# Shaping a minibinder against a virion structural protein

The starting design is a 64-residue minibinder with four strands and a helix. It sits against its target, a virion structural protein, by pairing two of its strands with the target's backbone.

Target sequence: MPITIDDRLGSPGHALSFDGALAVTDLSRSFLLGKSYRAYKAFTANTQLRFVATKPFLLTFQSLYCDAGQATAVITAGSTNGGTWTILPTKFPVNGVFLPAPTPTVVVEEGGTITGGTERERLRAASGAGVGIVNTVVSPRLLPAGTYSIGLTVTGTTAAIYTLEYTELETVPR

Starting design: GEIHYYDLRTETDTWPAIVYKAGDLWFAEAQNENDGRFLAVTYRNLKSVEEAIQEFVKELKDFI

Co-folded model of the target and the binder:
Amino acid sequence: MPITIDDRLGSPGHALSFDGALAVTDLSRSFLLGKSYRAYKAFTANTQLRFVATKPFLLTFQSLYCDAGQATAVITAGSTNGGTWTILPTKFPVNGVFLPAPTPTVVVEEGGTITGGTERERLRAASGAGVGIVNTVVSPRLLPAGTYSIGLTVTGTTAAIYTLEYTELETVPR
Amino acid sequence: GEIHYYDLRTETDTWPAIVYKAGDLWFAEAQNENDGRFLAVTYRNLKSVEEAIQEFVKELKDFI
Repeated sequence: MPITIDDRLGSPGHALSFDGALAVTDLSRSFLLGKSYRAYKAFTANTQLRFVATKPFLLTFQSLYCDAGQATAVITAGSTNGGTWTILPTKFPVNGVFLPAPTPTVVVEEGGTITGGTERERLRAASGAGVGIVNTVVSPRLLPAGTYSIGLTVTGTTAAIYTLEYTELETVPR
Repeated sequence: GEIHYYDLRTETDTWPAIVYKAGDLWFAEAQNENDGRFLAVTYRNLKSVEEAIQEFVKELKDFI
């Protein structure tokens, strides 16, 4: 299947925007209210995370680091989640200016199994001769409420770290 | 470095994309504007943005 490459000269920042002006305004307000959070998982072998949201949220940043070889993070929607899931202890608010931060409503868990579903997002950090890293730079992705599975895999890596930042949206009547 | 912006077009969809170099790494990412699927990859030791976008298109074809 052919893919046509159109160079978008001189239009930075808008090529990947999802309703960019609205998303920026909501993110700023939610960040100032302390509703932005970071979760991370250091891993040395394949592992799985589960992200459970009862409301829409903004996926604002992902980072995947590996010390060698390759690491991959795959977000899957609609998977069957089995096994035992435990609370991921490494989740905390990003904004330290307005304390205390609200209690998060998103639940992040680890350790279970993921079967099936549809791949929505893939990050691949490949090091070759050195450390590998991939960071997302793109505008926040607005995702509906739901359960999202995150498969973390490594090949030839002794240490990897996956970092996820998200913002819980404030419901605004209008 | 300088951020390069592209529209990667299939028969049915457009994937707005960026590619840029930082240190020895080339970063590429794209999102499907219709269904929101997202791909981000890094490559090492590429010689130009042209090589980077071509490698990324190969990976996008596999991801689709």

Binder strand 1 pairs with target Thr4, Asp6 and Arg8, and strand 4 with target Arg120, Arg122 and Arg124. Strand 3 meets the target segment from Ile133 to Arg141, while the helix covers target Ile3 and Ile5 and forms salt bridges with Arg122 and Arg124.

Every verdict on binding is a prediction drawn from a computed structure, and neither is measured. Each step makes substitutions in the current lead, the best binder so far, and only improvements carry forward.

## Strands 3 and 4 and their surroundings

Step 1. Binder Phe27 rests on target Ile133 and Val134, binder Arg44 hydrogen-bonds to the target backbone at Ser127 and Val131, and binder Phe63 touches target Glu119 and Arg122. How is the thermodynamic favourability of binding affected by F27I, R44E and F63M?

Result: It is predicted to go down. Ile27 has no stable contact, although Glu44 bonds to target residues 126 to 129 and Met63 keeps the old partners. Lost packing at 27 may contribute, but no substitution is isolated.

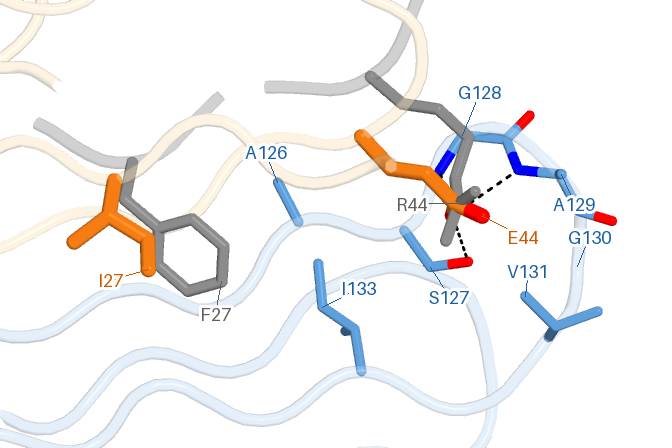
R44E and F27I near target Ala126 to Val131 and Ile133, with old side chains gray, new ones orange and target residues blue. Dashes in these pictures mark polar contacts in a single prediction; the discussion ignores those that don't recur across predictions.

Step 2. On binder strand 4, Phe38 pairs with the backbone of target Arg120 and Arg122 and contacts Glu121, Leu123, Thr136, Val138 and Arg141. If the binder carried F38N, would binding get stronger?

Result: Yes, it is predicted to strengthen, and F38N is kept. Asn38 retains the pairing and the Arg141 contact, while binder Gln31 gains target Val138 and Ser139. A smaller polar residue may let neighbouring strand 3 settle better.

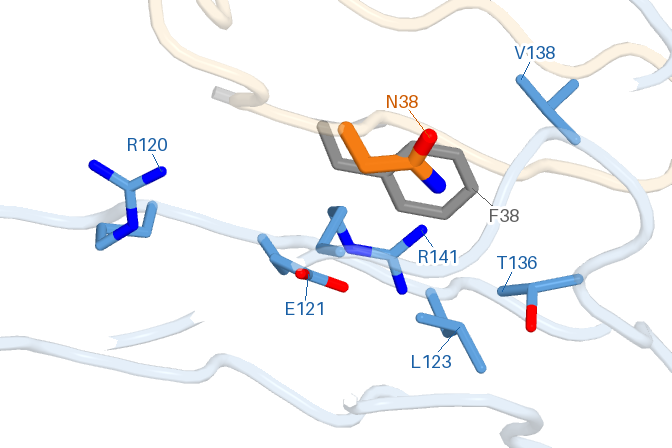
F38N among target Arg120, Glu121, Leu123, Val138 and Arg141.

Step 3. Binder Tyr6 lies against target Ile5 and Asp7, binder Gln31 contacts target Val138, Ser139 and Arg141, and the backbone of binder Asp35 bonds to target Arg120. How would you describe the impact of Y6Q, Q31N and D35Q?

Result: Negative, the model predicts. Gln6 loses Asp7, Asn31 keeps only Val138, and Gln35 merely grazes Arg120. Any of these losses could matter.

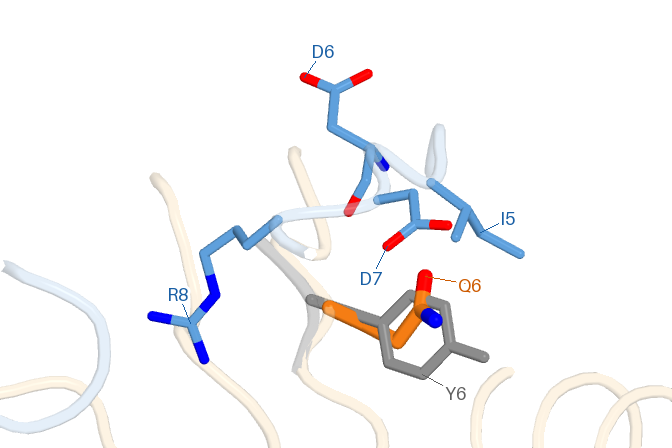
Y6Q beside target Ile5 to Arg8.

Step 4. On binder strand 3, Gln31 touches target Val138 and Arg141 and hydrogen-bonds to the Ser139 backbone. In the model, does Q31E tighten or loosen the complex?

Result: It loosens the modelled complex greatly. Glu31 touches target Leu16 and lies near Asp19, and binder Glu29 loses its bonds to the target backbone. Charge repulsion and removal of the amide's hydrogen-bond donor are plausible causes.

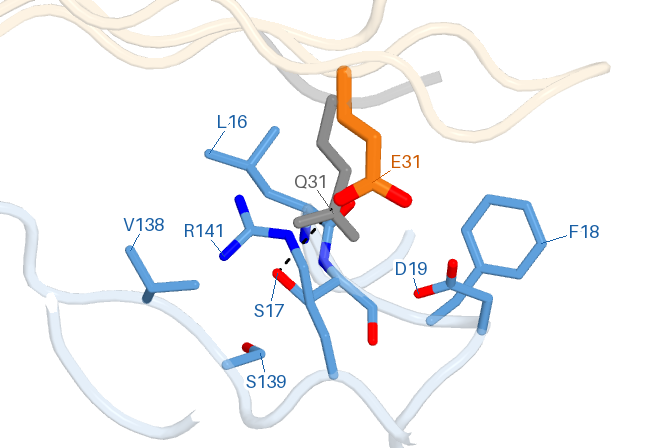
Q31E with target Leu16, Asp19, Val138, Ser139 and Arg141.

## The edge of strand 1

Step 5. Binder Arg9 pairs with the backbone of target Thr4 and forms a salt bridge with Asp6. How is the favourability of binding affected by R9H?

Result: It is essentially unaffected in the prediction, so Arg9 stays. His9 keeps the pairing and leans on Thr4, perhaps offsetting the lost bridge.

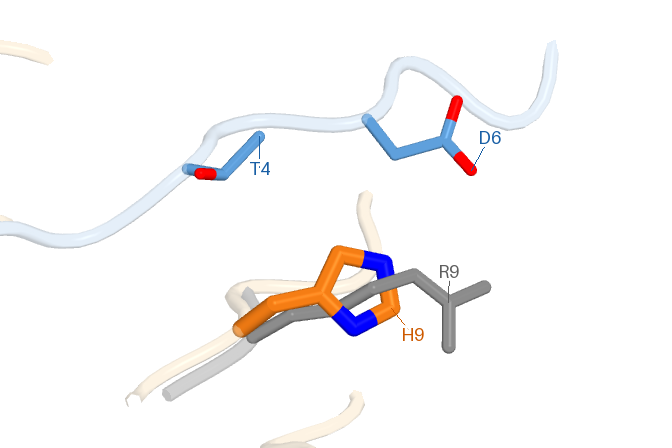
R9H beside target Thr4 and Asp6.

Step 6. Binder Arg9 has the same contacts with target Thr4 and Asp6. If the binder carried R9Y, would binding get stronger?

Result: No, predicted binding stays about the same, and the current lead stands. Tyr9 touches both residues and hydrogen-bonds to Asp6. The backbone pairing, again preserved, seems more important than the side chain.

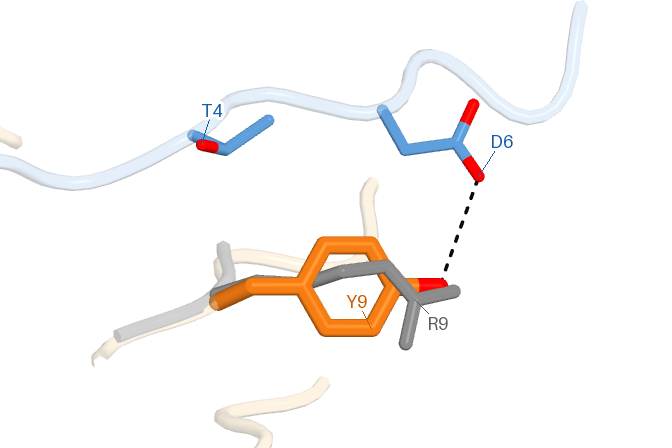
R9Y beside target Thr4 and Asp6.

## The end of strand 4 and its neighbours

Step 7. Binder Thr42 pairs with target Arg124, bonds to the backbone of Ala126 and Ile133, and sits against Ala126 and Val134. How would you describe the impact of T42S?

Result: Positive, by prediction, and T42S joins the current lead. Ser42 keeps the hydrogen bonds, and binder Phe27 gains contact with target Val134. Dropping the methyl group while keeping the hydroxyl may ease a close fit.

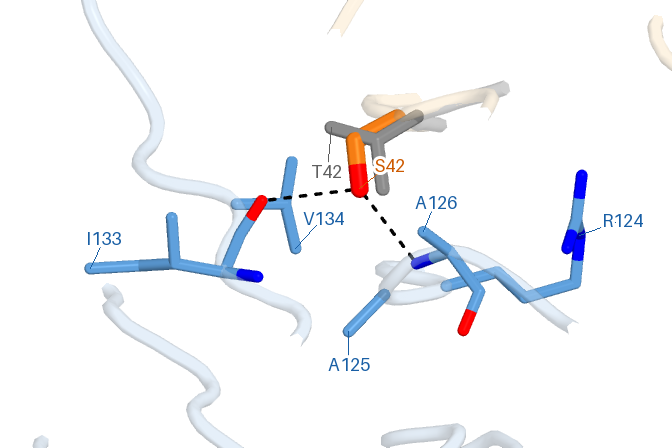
T42S among target Arg124 to Ala126, Ile133 and Val134.

Step 8. The side chain of binder Asn38 touches target Arg141, binder Tyr43 brushes target Arg124 and Ala126, and binder Arg44 contacts target Gly130 and Val131. Do N38A, Y43F and R44K tighten or loosen the modelled complex?

Result: They loosen it in the model. Ala38 touches target Glu121 instead, Lys44 bonds to the target backbone at Ala129 and Val131, and binder Gln31 loses target Val138 and Ser139. This reverses the gains of step 2, implicating N38A without isolating it.

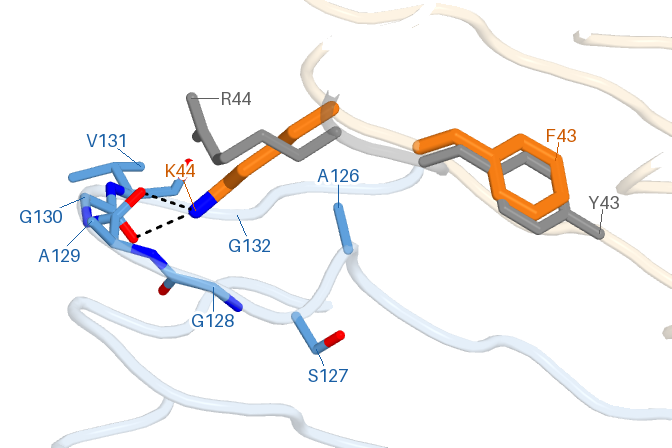
R44K and Y43F along target Ala126 to Gly132.

Step 9. On binder strand 3, Phe27 covers target Ile133 and Val134. How is the thermodynamic favourability of binding affected by F27H?

Result: It is predicted to fall sharply. His27 only skims Val134, and binder Glu29 loses contacts along target Thr136 to Val138. In this background, the smaller polar ring seems to cover the hydrophobic patch poorly.

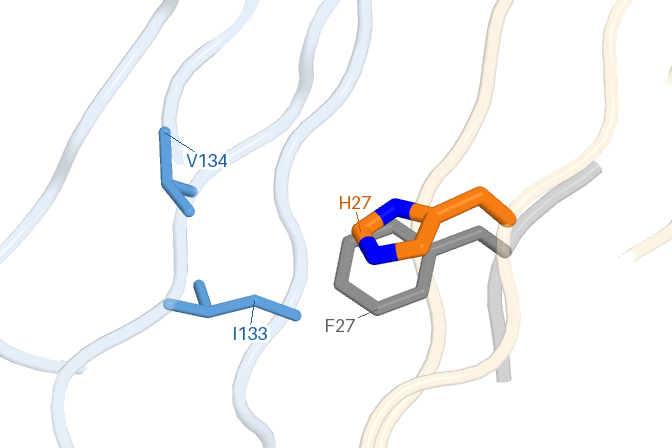
F27H beside target Ile133 and Val134.

## Strand 2 and the helix

Step 10. Lys21, on binder strand 2, has no lasting contact with the target. If the binder carried K21F, would binding get stronger?

Result: No, it is expected to stay about the same, and Lys21 remains. Phe21 finds no partner either, so its ring presumably has nothing to bury against.

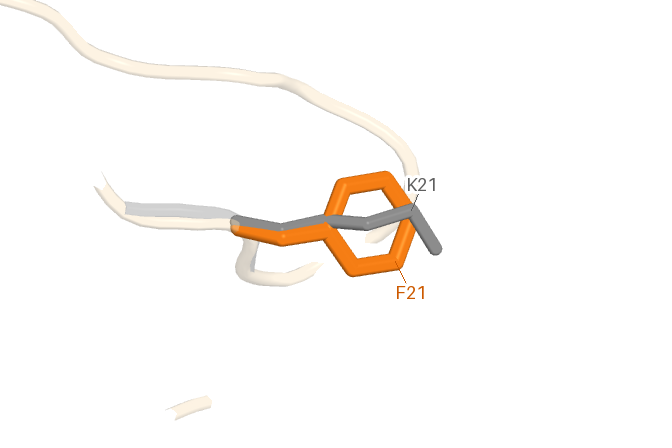
K21F, with no target residue near enough to be drawn.

Step 11. Asp62, on the binder helix, forms a salt bridge with target Arg122. How would you describe the impact of D62Y?

Result: The predicted impact is negative. Tyr62 makes no stable contact, and binder Phe63 loses target Arg120 and Glu121. The charge pair probably helps hold this end of the helix down.

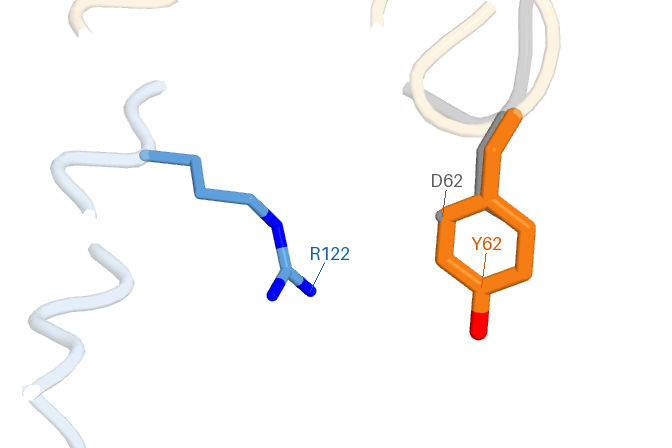
D62Y beside target Arg122.

Step 12. Binder Tyr20 grazes target Val137, binder Arg37 touches target Arg120 and bonds to the Glu119 backbone, and binder Ile53 rests on target Ile5. In the model, do Y20G, R37D and I53W tighten or loosen the complex?

Result: The modelled complex loosens greatly, despite a new salt bridge from Asp37 to Arg120. Trp53 still touches Ile5, but the Glu119 bond disappears. Glycine may destabilise strand 2, or tryptophan may crowd the helix; their effects cannot be separated.

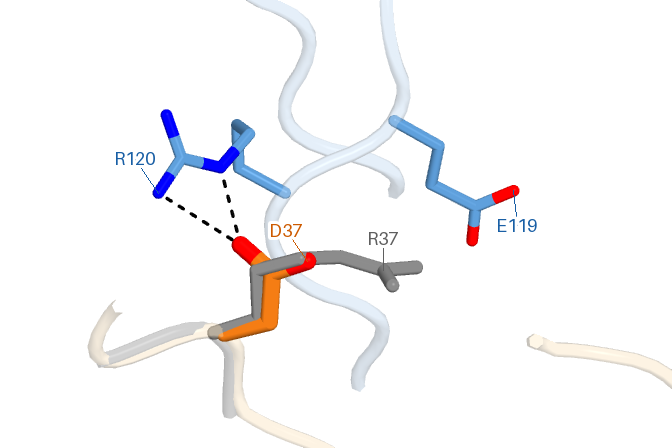
R37D beside target Glu119 and Arg120.

## Across the sheet and its loops

Step 13. Binder Asn38 pairs with target Arg120 and Arg122 and touches Arg141. How is the favourability of binding affected by N38Q?

Result: Computed favourability drops steeply. Gln38 keeps the pairing but trades target Arg141 for Glu121, while binder Glu29 and Gln31 lose bonds to target Val138 and Ser139, respectively. The amide is unchanged, so the extra length is the likely problem.

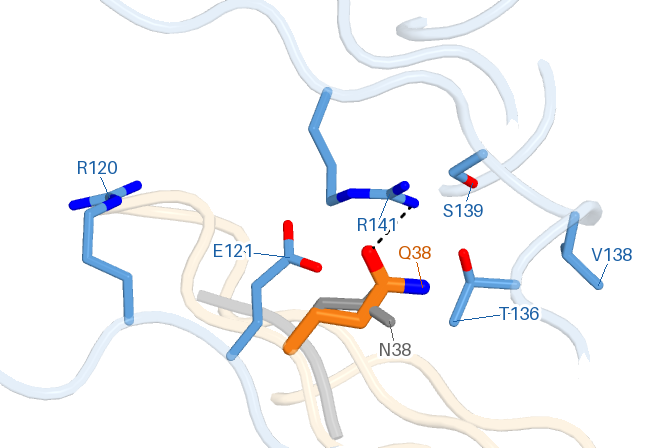
N38Q among target Arg120, Glu121, Val138, Ser139 and Arg141.

Step 14. Binder Arg9 engages target Thr4 and Asp6, binder Asp35 bonds to target Arg120, and binder Leu39 lies against target Arg122. If the binder carried R9N, D35Q and L39Y, would binding get stronger?

Result: No, it is predicted to weaken instead. Asn9 exchanges the salt bridge for hydrogen bonds, and Gln35 and Tyr39 keep the old partners. The contacts offer no clear explanation.

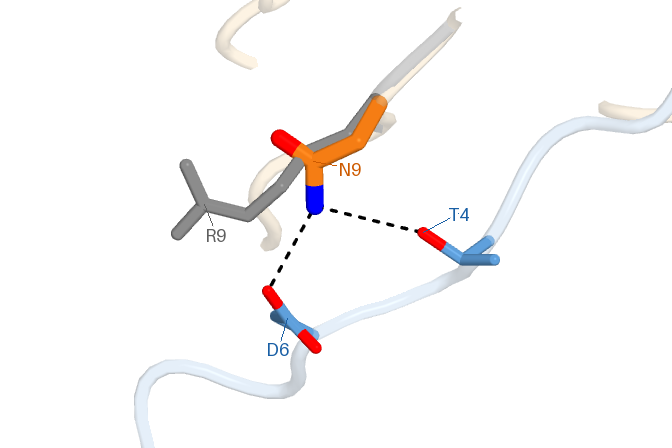
R9N beside target Thr4 and Asp6.

Step 15. Binder Tyr5 pairs with target Arg8 and covers Gly10 to Pro12. Binder Glu29 bonds to the target backbone at Val137 and Val138, and binder Tyr43 brushes target Arg124 and Ala126. How would you describe the impact of Y5S, E29I and Y43E?

Result: Strongly negative, in the prediction. The binder cannot be placed reliably, so its new contacts are unknown. Serine lacks tyrosine's broad surface and isoleucine's side chain cannot hydrogen-bond, so two anchors may fail together.

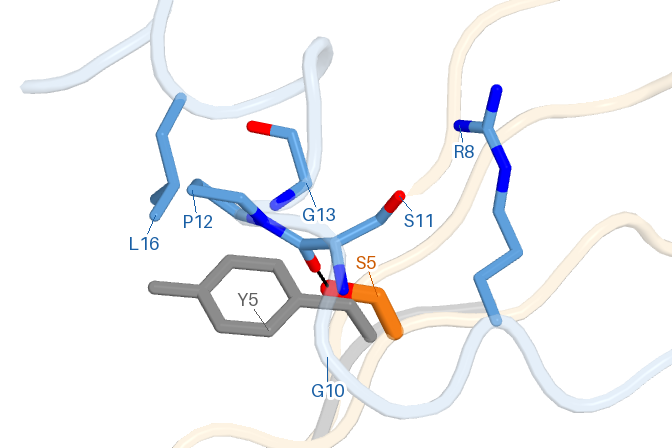
Y5S near target Arg8, Gly10 to Gly13 and Leu16.

Step 16. Binder Phe27 covers target Ile133 and Val134, binder Tyr43 skims target Arg124 and Ala126, and binder Arg44 contacts target Gly130 and Val131. Do F27H, Y43F and R44P tighten or loosen the modelled complex?

Result: They tighten it in the model, and all three carry forward. Pro44 nestles against target Ala126, Ser127 and Gly128, His27 touches target Ile133, and Phe43 has no stable partner. Since F27H alone is strongly unfavourable, its companions appear to compensate, perhaps because proline stiffens the binder loop in a suitable shape.

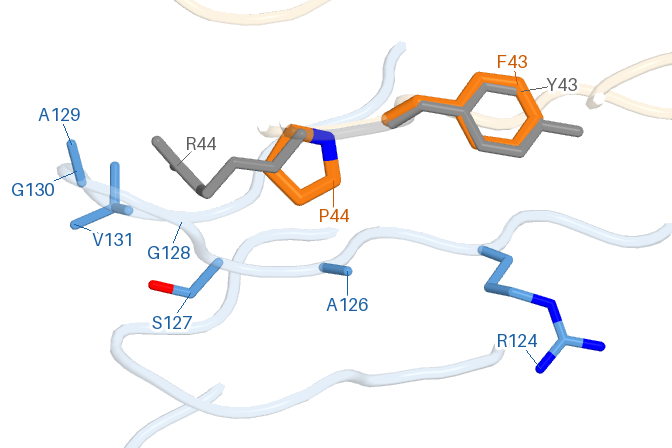
R44P and Y43F near target Arg124 and Ala126 to Val131.

Step 17. Binder His27 touches target Ile133, binder Ser42 bonds to the target backbone at Arg124 and Ile133, and binder Gln54 grazes target Ile5. How is the favourability of binding affected by H27V, S42T and Q54N?

Result: It is predicted to go down markedly. Val27 and Thr42 both lose Ile133, while Asn54 still grazes Ile5. Releasing Ile133 is a plausible cause, and step 7 also favours serine at 42.

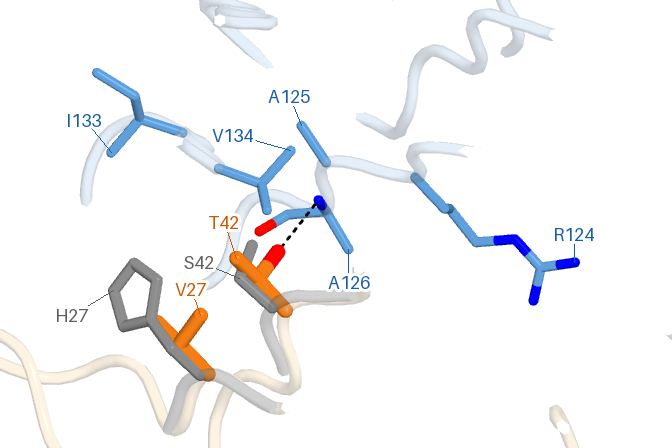
S42T and H27V near target Arg124 to Ala126, Ile133 and Val134.

Step 18. Ala40, midway along binder strand 4, pairs with the backbone of target Arg122 and Arg124. If the binder carried A40R, would binding get stronger?

Result: No, predicted binding becomes far weaker. Arg40 reaches target Val134 to Thr136, but binder Glu29 loses target Thr136 and Val138. The long side chain probably displaces this segment, costing more than its new contacts repay.

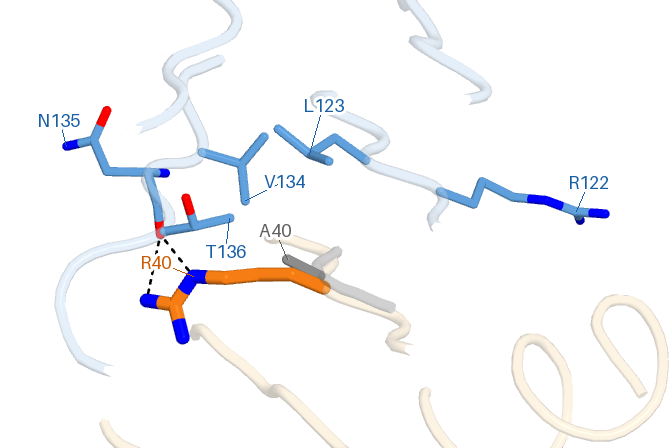
A40R among target Arg122, Leu123 and Val134 to Thr136.

Step 19. Binder Asn38 still pairs with target Arg120 and Arg122 and touches Arg141. How would you describe the impact of N38F?

Result: Strongly negative, the model predicts. Phe38 adds target Glu121, Leu123 and Val137, but binder Glu29 loses its bond to Val137 and binder Ile18 leaves target Val138. As step 2 suggests, bulk here seems to disturb neighbouring contacts.

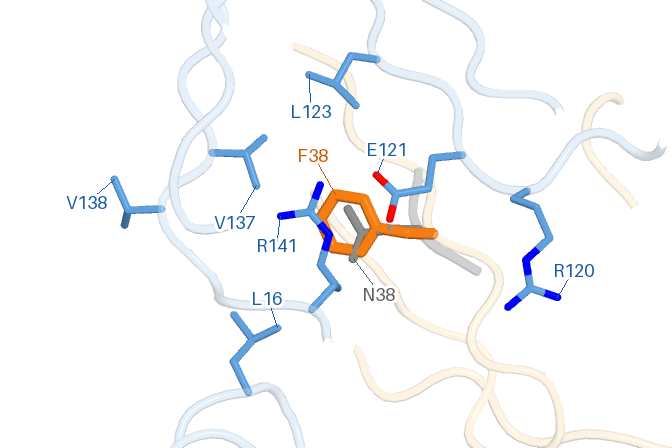
N38F among target Glu121, Leu123, Val137, Val138 and Arg141.

## The whole interface

The best design comes from step 16. It carries F27H, F38N, T42S, Y43F and R44P and is predicted to bind far better than the start.

Final design: GEIHYYDLRTETDTWPAIVYKAGDLWHAEAQNENDGRNLAVSFPNLKSVEEAIQEFVKELKDFI

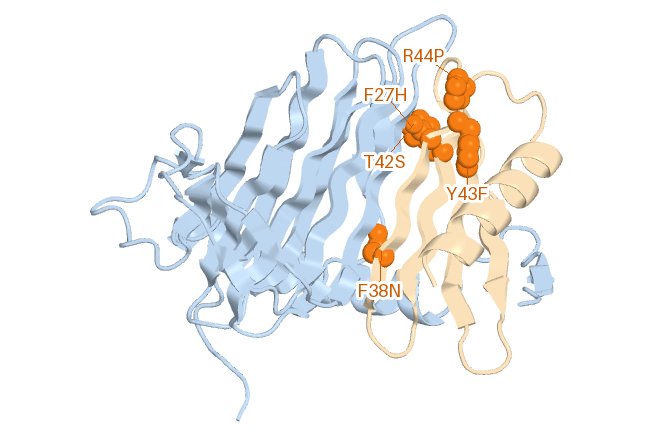
The final complex, with the target pale blue, the binder pale orange and side chains that differ from the start as orange spheres.

The predictions favour a binder that pairs backbones through positions 5, 7 and 9 and through 38, 40 and 42. Position 9 tolerates histidine or tyrosine, whereas those strand 4 positions do best with compact side chains: Asn38, Ala40 and Ser42.

Binder Glu29 and Gln31 supply polar groups for the target backbone from Val137 to Ser139, and many of the largest setbacks coincide with disturbing them. On the helix, the favoured designs keep hydrophobic Ile53, Val57 and Leu60 over target Ile3 and Ile5, and acidic Asp62 opposite target Arg122. They also keep a ring at 27 against target Ile133, although histidine is favoured there only alongside binder Phe43 and Pro44.

The predictions argue against glutamine or phenylalanine at 38, arginine at 40, a negative charge at 31 and giving up the salt bridge at 62. Above all, they disfavour larger side chains that gain contacts at their neighbours' expense.